Nanobody against an FHA domain-containing protein: what each swap does at the interface

The target is an FHA domain-containing protein from Planctomycetia, possibly just one domain of it. The binder is a nanobody, and its residues are numbered straight along the chain. All structures and binding outcomes here are computed from predicted complexes; nobody has measured them.

Target sequence: MLAKLIPLNDGPAITITRDVTVVGRKKGLCDLFIDHPSVSKLHCIVARTDGLLFIRDLGSTNGTKVNGQRVLRGAILPGDELAFAKVKYKVFLGPDDPSPRPEEIDHDERTECNLPATPPPDSGEFYFIEDDDD

Starting nanobody: QVQLVESGGRLVQTGGSLRLSCAASGDTLLILIDGWFRQAPGKEREFVAAINDFIQKTYYADSVAGRFTISRDNAKNTVALQMNSLKPEDTAIYYCAASLGLDYRGEYDYWGQGTQVTVSS

Predicted complex (target, then binder):
Amino acid sequence: MLAKLIPLNDGPAITITRDVTVVGRKKGLCDLFIDHPSVSKLHCIVARTDGLLFIRDLGSTNGTKVNGQRVLRGAILPGDELAFAKVKYKVFLGPDDPSPRPEEIDHDERTECNLPATPPPDSGEFYFIEDDDD
Amino acid sequence: QVQLVESGGRLVQTGGSLRLSCAASGDTLLILIDGWFRQAPGKEREFVAAINDFIQKTYYADSVAGRFTISRDNAKNTVALQMNSLKPEDTAIYYCAASLGLDYRGEYDYWGQGTQVTVSS
Repeated sequence: MLAKLIPLNDGPAITITRDVTVVGRKKGLCDLFIDHPSVSKLHCIVARTDGLLFIRDLGSTNGTKVNGQRVLRGAILPGDELAFAKVKYKVFLGPDDPSPRPEEIDHDERTECNLPATPPPDSGEFYFIEDDDD
Repeated sequence: QVQLVESGGRLVQTGGSLRLSCAASGDTLLILIDGWFRQAPGKEREFVAAINDFIQKTYYADSVAGRFTISRDNAKNTVALQMNSLKPEDTAIYYCAASLGLDYRGEYDYWGQGTQVTVSS
């Protein structure tokens, strides 16, 4: 399985190569470092298992969202939008490819969330800035 | 640093039930798998049960399948092992364990001190 996070803004695509990827703003604790003040020091885990991507929010201040909806954990489908706070990616999942390419596959499959999602209201436009107390 | 503390081990009669609990403290956010192992006197430690709550899967040794149930309470950060239809062969020190990896058959990174379960005839 080839797994990529393709930024909706500027930036390079990120290939998820590890079985477990810790995402956050604190170098030394994270495998994927996101230098954005809205991202928590330890924000989310992304796991490659059973041919899928799974996520688990680590109690982040501004949340992890799938297709605009705040989730605690769940499976990720091809073409889903994954956000760590304000930082947004389009998810590419495809067969292994020796020459990774930009996302060209669009799927209608939905992310199955294994927890009851209680999405916050869209008034979640406010984001808290995480302090770095290292 | 993660600390695991088991409780609930005691003497029970054959056919009885017992519930073990494991409380986790410290830097527990990155734990992906919780497990239970046991060791009878003079025997090697053996796998009993595991839960990967991240993907909501549970795993059991053949010797306990259908009799034991592992569960996790994320709010209390505890893992439980419900043991029913107990047999003398279930007599052992029971250990909880935690793994930072995704394979329940892999190595476990943290271990509790153990709790004694004794099943009498």

The starting design sits mostly on target strands, using all three CDR loops. In CDR1, the backbones of binder Leu29 and Ile31 hydrogen-bond to target Arg56, while Leu30 packs on target Val22 and Ile45 and Leu32 on target Val20. In CDR2, binder Phe54 and Ile55 cover a greasy patch around target Ala47, Thr49, Phe54 and Ile55. Two salt bridges flank it: binder Asp53 with target Arg73, and binder Lys57 with target Asp50. From CDR3, Leu102 packs on target Asp19, Val20 and Ala47. Both chains have a Phe54 and an Ile55, so watch which one is meant.

The first mutant is F54Y, in CDR2. Model output for F54Y: badly impaired binding to the target. Phe54 starts out packed on target Ala47, Phe54, Ile55 and Arg56, but the model can't place Tyr54 reliably, so its contacts can't be read. A likely reason is that tyrosine brings a polar hydroxyl to a largely greasy patch. The starting design stays the current lead.

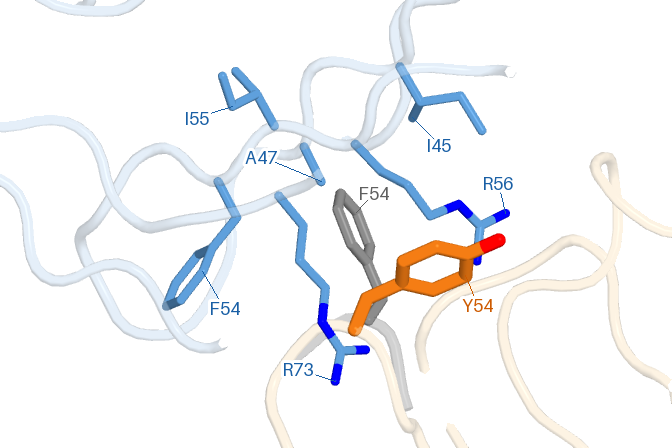
F54Y laid onto the earlier design's pose, with the old side chain gray, the new one orange and target residues Ile45, Ala47, Phe54, Ile55, Arg56 and Arg73 blue. Here and below, any dashes link polar atoms that lie close in one sampled model; the text counts only contacts that most of the models share.

Next is Q56T, also in CDR2. With Q56T, predicted binding comes out about equal to the current lead. Gln56 has no steady contact with the target, and neither does Thr56. Trading one polar side chain for a smaller one probably matters little where nothing is being held. The swap isn't kept.

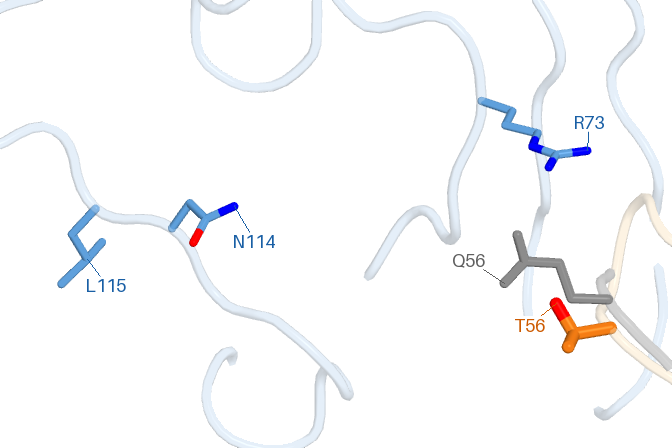
Close-up of Q56T with target residues Arg73, Asn114 and Leu115.

The next mutant pairs L29E in CDR1 with D53E in CDR2. Scoring of L29E plus D53E against the target places it below the current lead, as a prediction. Leu29 had a backbone hydrogen bond to target Arg56 and Asp53 a salt bridge with target Arg73; neither glutamate gets a trustworthy placement. Glu53 keeps the negative charge but is longer, while Glu29 puts a charge where a greasy side chain was. Either could be the problem, and the pair can't say which. Both are dropped.

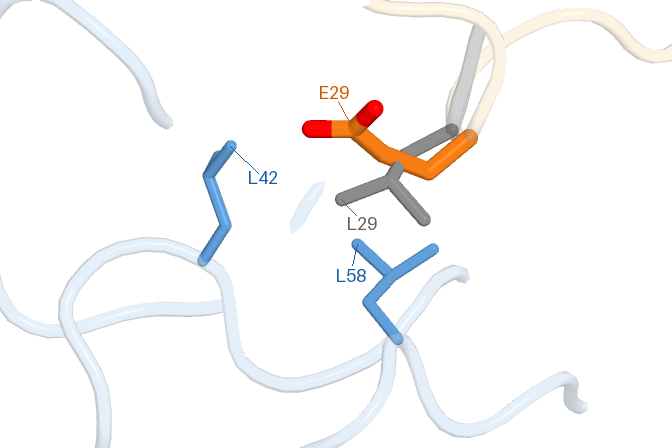
Close-up of L29E with target residues Leu42 and Leu58.

Now L32I in CDR1 together with Q56G in CDR2. Model output for L32I plus Q56G: improved binding to the target. Leu32 packed on target Val20; Ile32 keeps that and adds target Ile45. Position 56 touches nothing steadily before or after. The extra greasy contact may help, but the two swaps weren't separated, so glycine's share is unknown. Both carry forward in the new current lead.

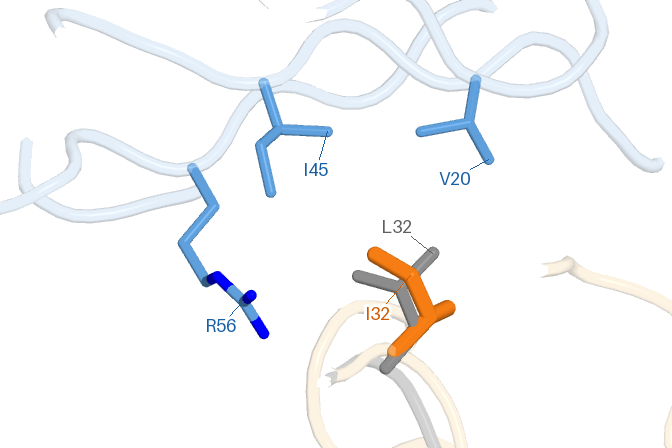
Close-up of L32I with target residues Val20, Ile45 and Arg56.

On that background comes L100F, in CDR3. With L100F, predicted binding comes out far weaker than for the current lead. Yet Leu100 only grazes target Val20, and so does Phe100. The contacts don't explain a drop this large. The current lead keeps Leu100.

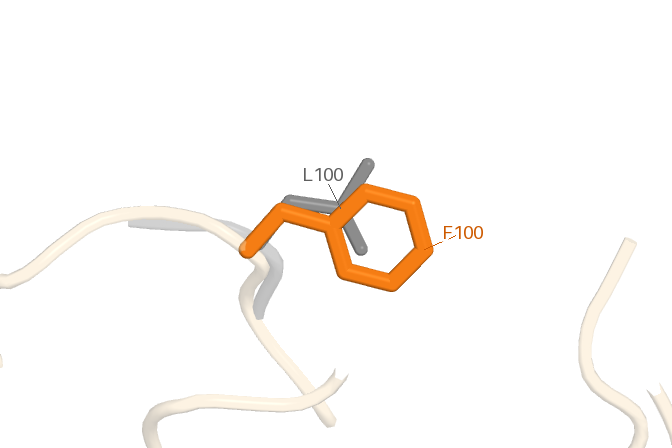
Close-up of L100F, where no target residue is close enough to be drawn.

The next mutant combines D53W and K57Y, both in CDR2. Scoring of D53W plus K57Y against the target places it far below the current lead, again as a prediction. Asp53 was making a salt bridge and a backbone hydrogen bond to target Arg73, and Lys57 a salt bridge with target Asp50. The new aromatics have no reliable placement. Neither carries a charge to pair with its old partner, which probably hurts, though the shares can't be split. Both are dropped.

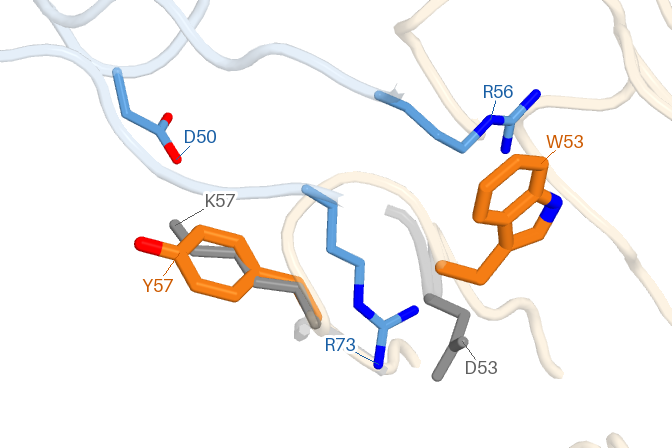
D53W and K57Y laid onto the earlier design's pose, with target residues Asp50, Arg56 and Arg73.

I31L is a small change in CDR1. Model output for I31L: improved binding to the target. The backbone hydrogen bond from position 31 to target Arg56 is there with either residue, and Ile32 actually loses its packing on target Ile45. So the listed contacts don't account for the gain. Leu31 carries forward, alongside Ile32 and Gly56.

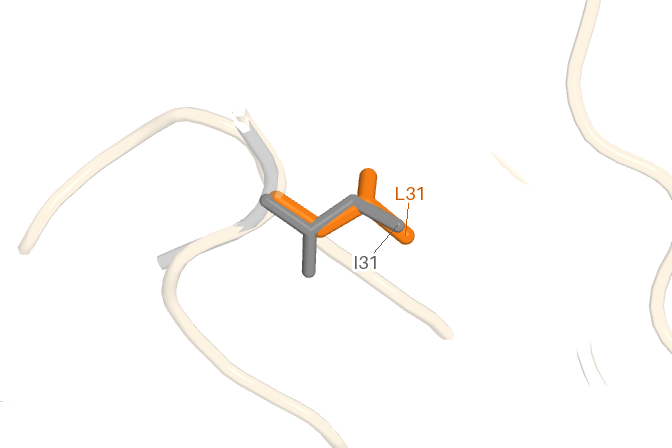
Close-up of I31L, where no target residue is close enough to be drawn.

Then L30Y in CDR1 with F54I in CDR2. With L30Y plus F54I, predicted binding comes out far weaker than for the current lead. Leu30 packed on target Val22 and Ile45; Phe54 packed on target Ile45, Ala47, Phe54, Ile55 and Arg56. Neither replacement is placed with confidence. Tyr30 adds a polar hydroxyl and Ile54 is smaller than phenylalanine, so either might cost something, but the pair doesn't tell them apart. Neither is kept.

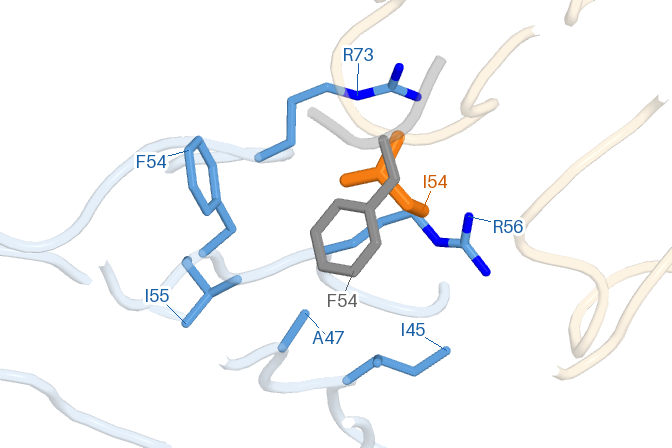
F54I laid onto the earlier design's pose, with target residues Ile45, Ala47, Phe54, Ile55, Arg56 and Arg73.

L29F goes back to CDR1. Scoring of L29F against the target places it far below the current lead, in prediction. Leu29 has its backbone hydrogen bond to target Arg56 and packs its side chain on target Leu58; Phe29 has no dependable placement. Phenylalanine is still greasy, so its larger size is the more likely trouble. Leu29 stays.

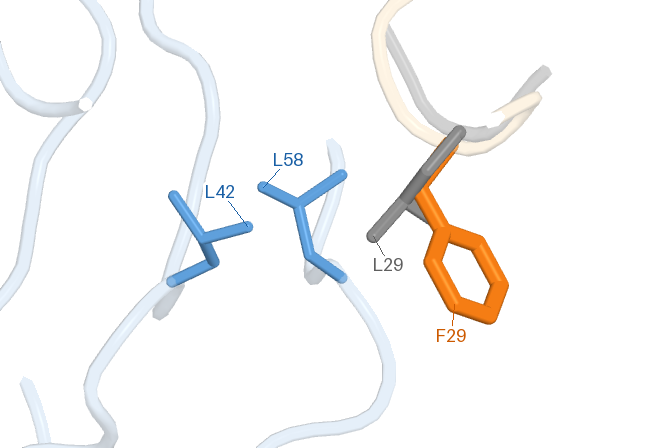
Close-up of L29F with target residues Leu42 and Leu58.

F54M is another swap at the CDR2 position that packs on the greasy patch. Model output for F54M: improved binding to the target. Met54 keeps the packing on target Ile45, Ala47, Ile55 and Arg56 and gives up only target Phe54. Methionine is nonpolar and flexible, which may let it suit this surface without an aromatic ring. Met54 joins the current lead.

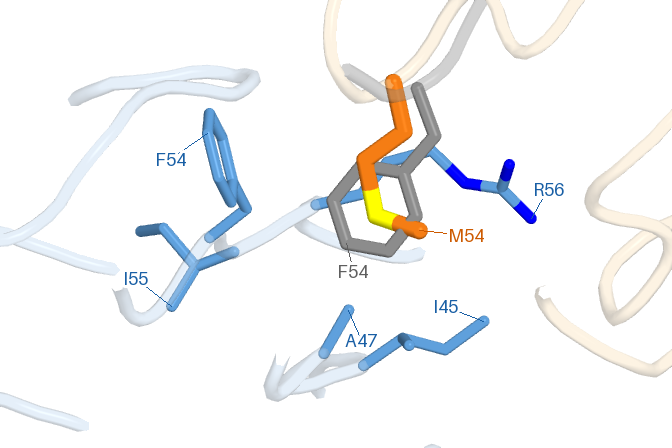
Close-up of F54M with target residues Ile45, Ala47, Phe54, Ile55 and Arg56.

The next mutant pairs I32H in CDR1 with L100G in CDR3. With I32H plus L100G, predicted binding comes out far weaker than for the current lead. Ile32 packed on target Val20, while Leu100 only brushed it; neither new residue has a clear placement. Histidine is more polar than isoleucine, a plausible cost beside a valine, but glycine's part can't be ruled out. Both are dropped.

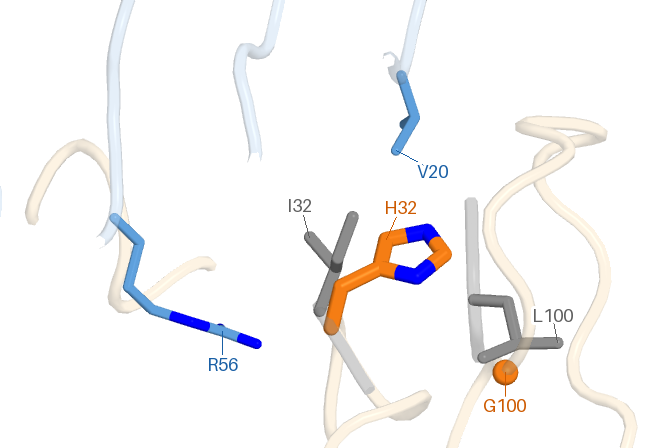
I32H and L100G laid onto the earlier design's pose, with target residues Val20 and Arg56.

L29G and L30I come together in CDR1. Scoring of L29G plus L30I against the target places it far below the current lead, as predicted. Gly29 keeps the backbone hydrogen bond to target Arg56 but loses Leu29's packing on target Leu42 and Leu58. Ile30 makes only light contact with target Val22, Ile45 and Arg56, where Leu30 packed firmly on the first two. The whole pose shifts. Losing glycine's missing side chain probably matters, but the shares stay unresolved. The lead is unchanged.

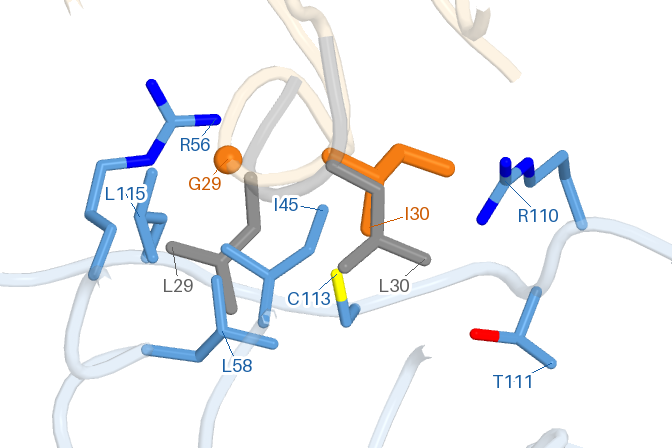
L30I and L29G, with the old binder laid onto the new pose and target residues Ile45, Arg56, Leu58, Arg110, Thr111, Cys113 and Leu115.

I55R puts a positive charge into CDR2. Model output for I55R: badly impaired binding to the target. Arg55 still packs on target Phe54 and gains a salt bridge with target Asp50, but Lys57 loses its own bridge to that same aspartate. Packing also goes from position 55 to target Thr49, from Leu29 to target Leu58 and from Met54 to target Ala47. It looks like one charge pair traded for another, with greasy contact lost. Ile55 stays.

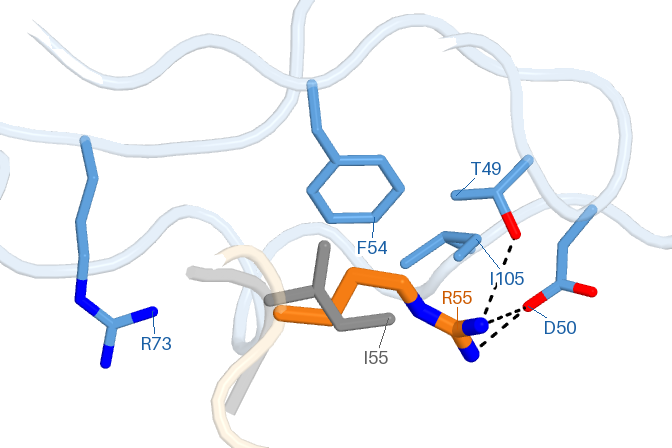
I55R, with the old binder laid onto the new pose and target residues Thr49, Asp50, Phe54, Arg73 and Ile105.

L100Q returns to CDR3. With L100Q, predicted binding comes out about equal to the current lead. Gln100 grazes target Val20 just as Leu100 did. Elsewhere Met54 picks up target Phe54 and Leu29 loses target Leu58, which may roughly cancel. The swap isn't kept.

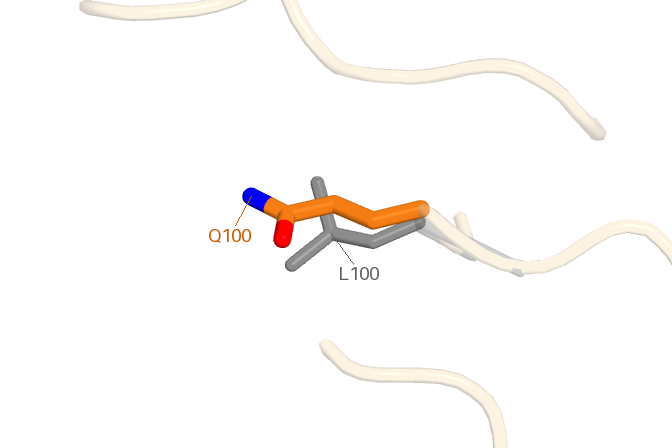
Close-up of L100Q, where no target residue is close enough to be drawn.

L30R puts a charge in the middle of CDR1. Scoring of L30R against the target places it far below the current lead, in prediction. Arg30 still packs on target Val22, and its side chain hydrogen-bonds to the backbone of target Leu29, but packing on target Ile45 is gone. Around it, Ile32 trades target Val20 for Ile45, Leu29 loses target Leu58 and Ile55 loses target Thr49. A charged side chain likely suits this greasy spot poorly. Leu30 stays.

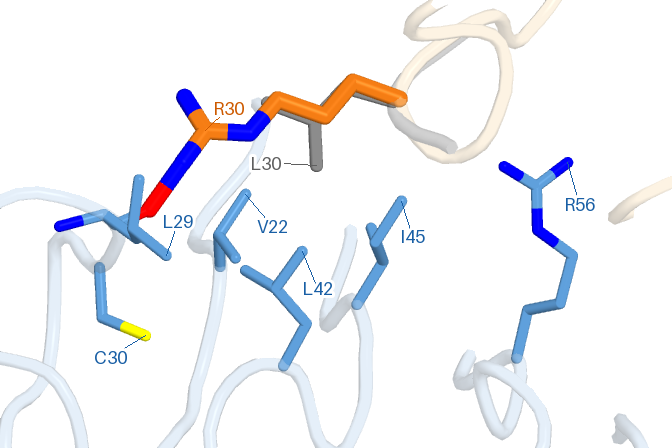
L30R, with the old binder laid onto the new pose and target residues Val22, Leu29, Cys30, Leu42, Ile45 and Arg56.

L31W is the last mutant, in CDR1. Model output for L31W: badly impaired binding to the target. Trp31 keeps the backbone hydrogen bond to target Arg56, but its neighbours slip: Leu29 loses target Leu58, Leu30 loses target Val22 and Ile55 loses target Thr49. Tryptophan's bulk is the probable cause. Leu31 stays.

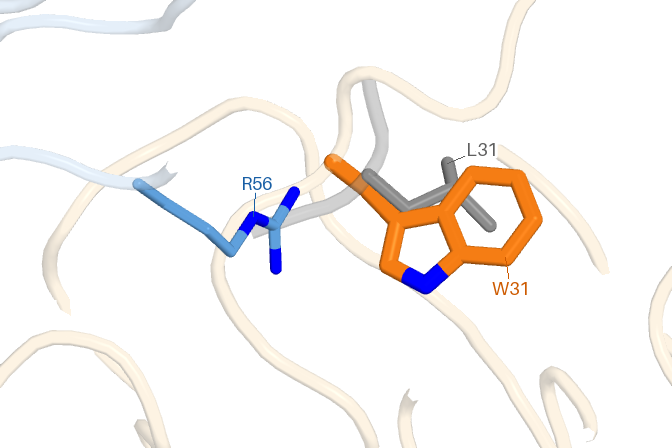
Close-up of L31W with target residue Arg56.

So the overall best is the F54M mutant, carrying I31L, L32I, F54M and Q56G relative to the start. It is predicted to bind far better than the starting design, with a confidently modelled interface.

Final nanobody: QVQLVESGGRLVQTGGSLRLSCAASGDTLLLIIDGWFRQAPGKEREFVAAINDMIGKTYYADSVAGRFTISRDNAKNTVALQMNSLKPEDTAIYYCAASLGLDYRGEYDYWGQGTQVTVSS

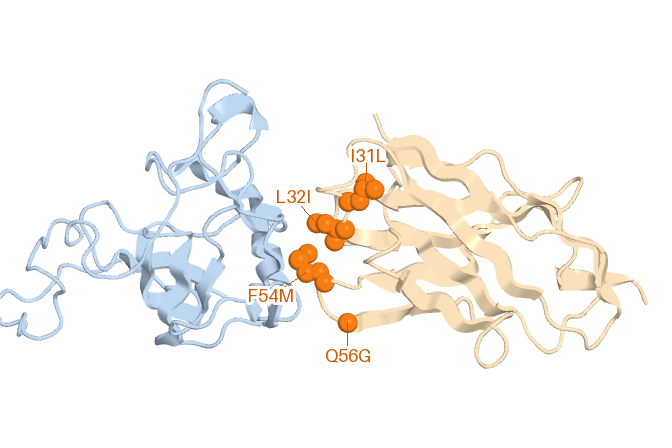
The whole final complex, target pale blue and binder pale orange, with side chains that differ from the start as orange spheres.

What does this target want from a binder? The predictions favor a greasy core with charges at its edge. At 29 and 30, keep leucine: glutamate, phenylalanine and glycine at 29 all sit in losing mutants, as do tyrosine, isoleucine and arginine at 30, though only L29F and L30R were tried alone. At 31, leucine is favored and tryptophan is not. At 32, isoleucine looks good and histidine doubtful, both judged from paired swaps. At 54, use flexible, nonpolar methionine and avoid tyrosine; at 55, keep isoleucine rather than arginine. Keep Asp53 for target Arg73 and Lys57 for target Asp50, since removing both charges together goes badly. Leu102 holds its packing in the final design but was never varied. Position 56 tolerates threonine and makes no steady contact. Position 100 accepts glutamine but not phenylalanine, for reasons the contacts don't show, so a residue that hardly touches the target isn't automatically free to change.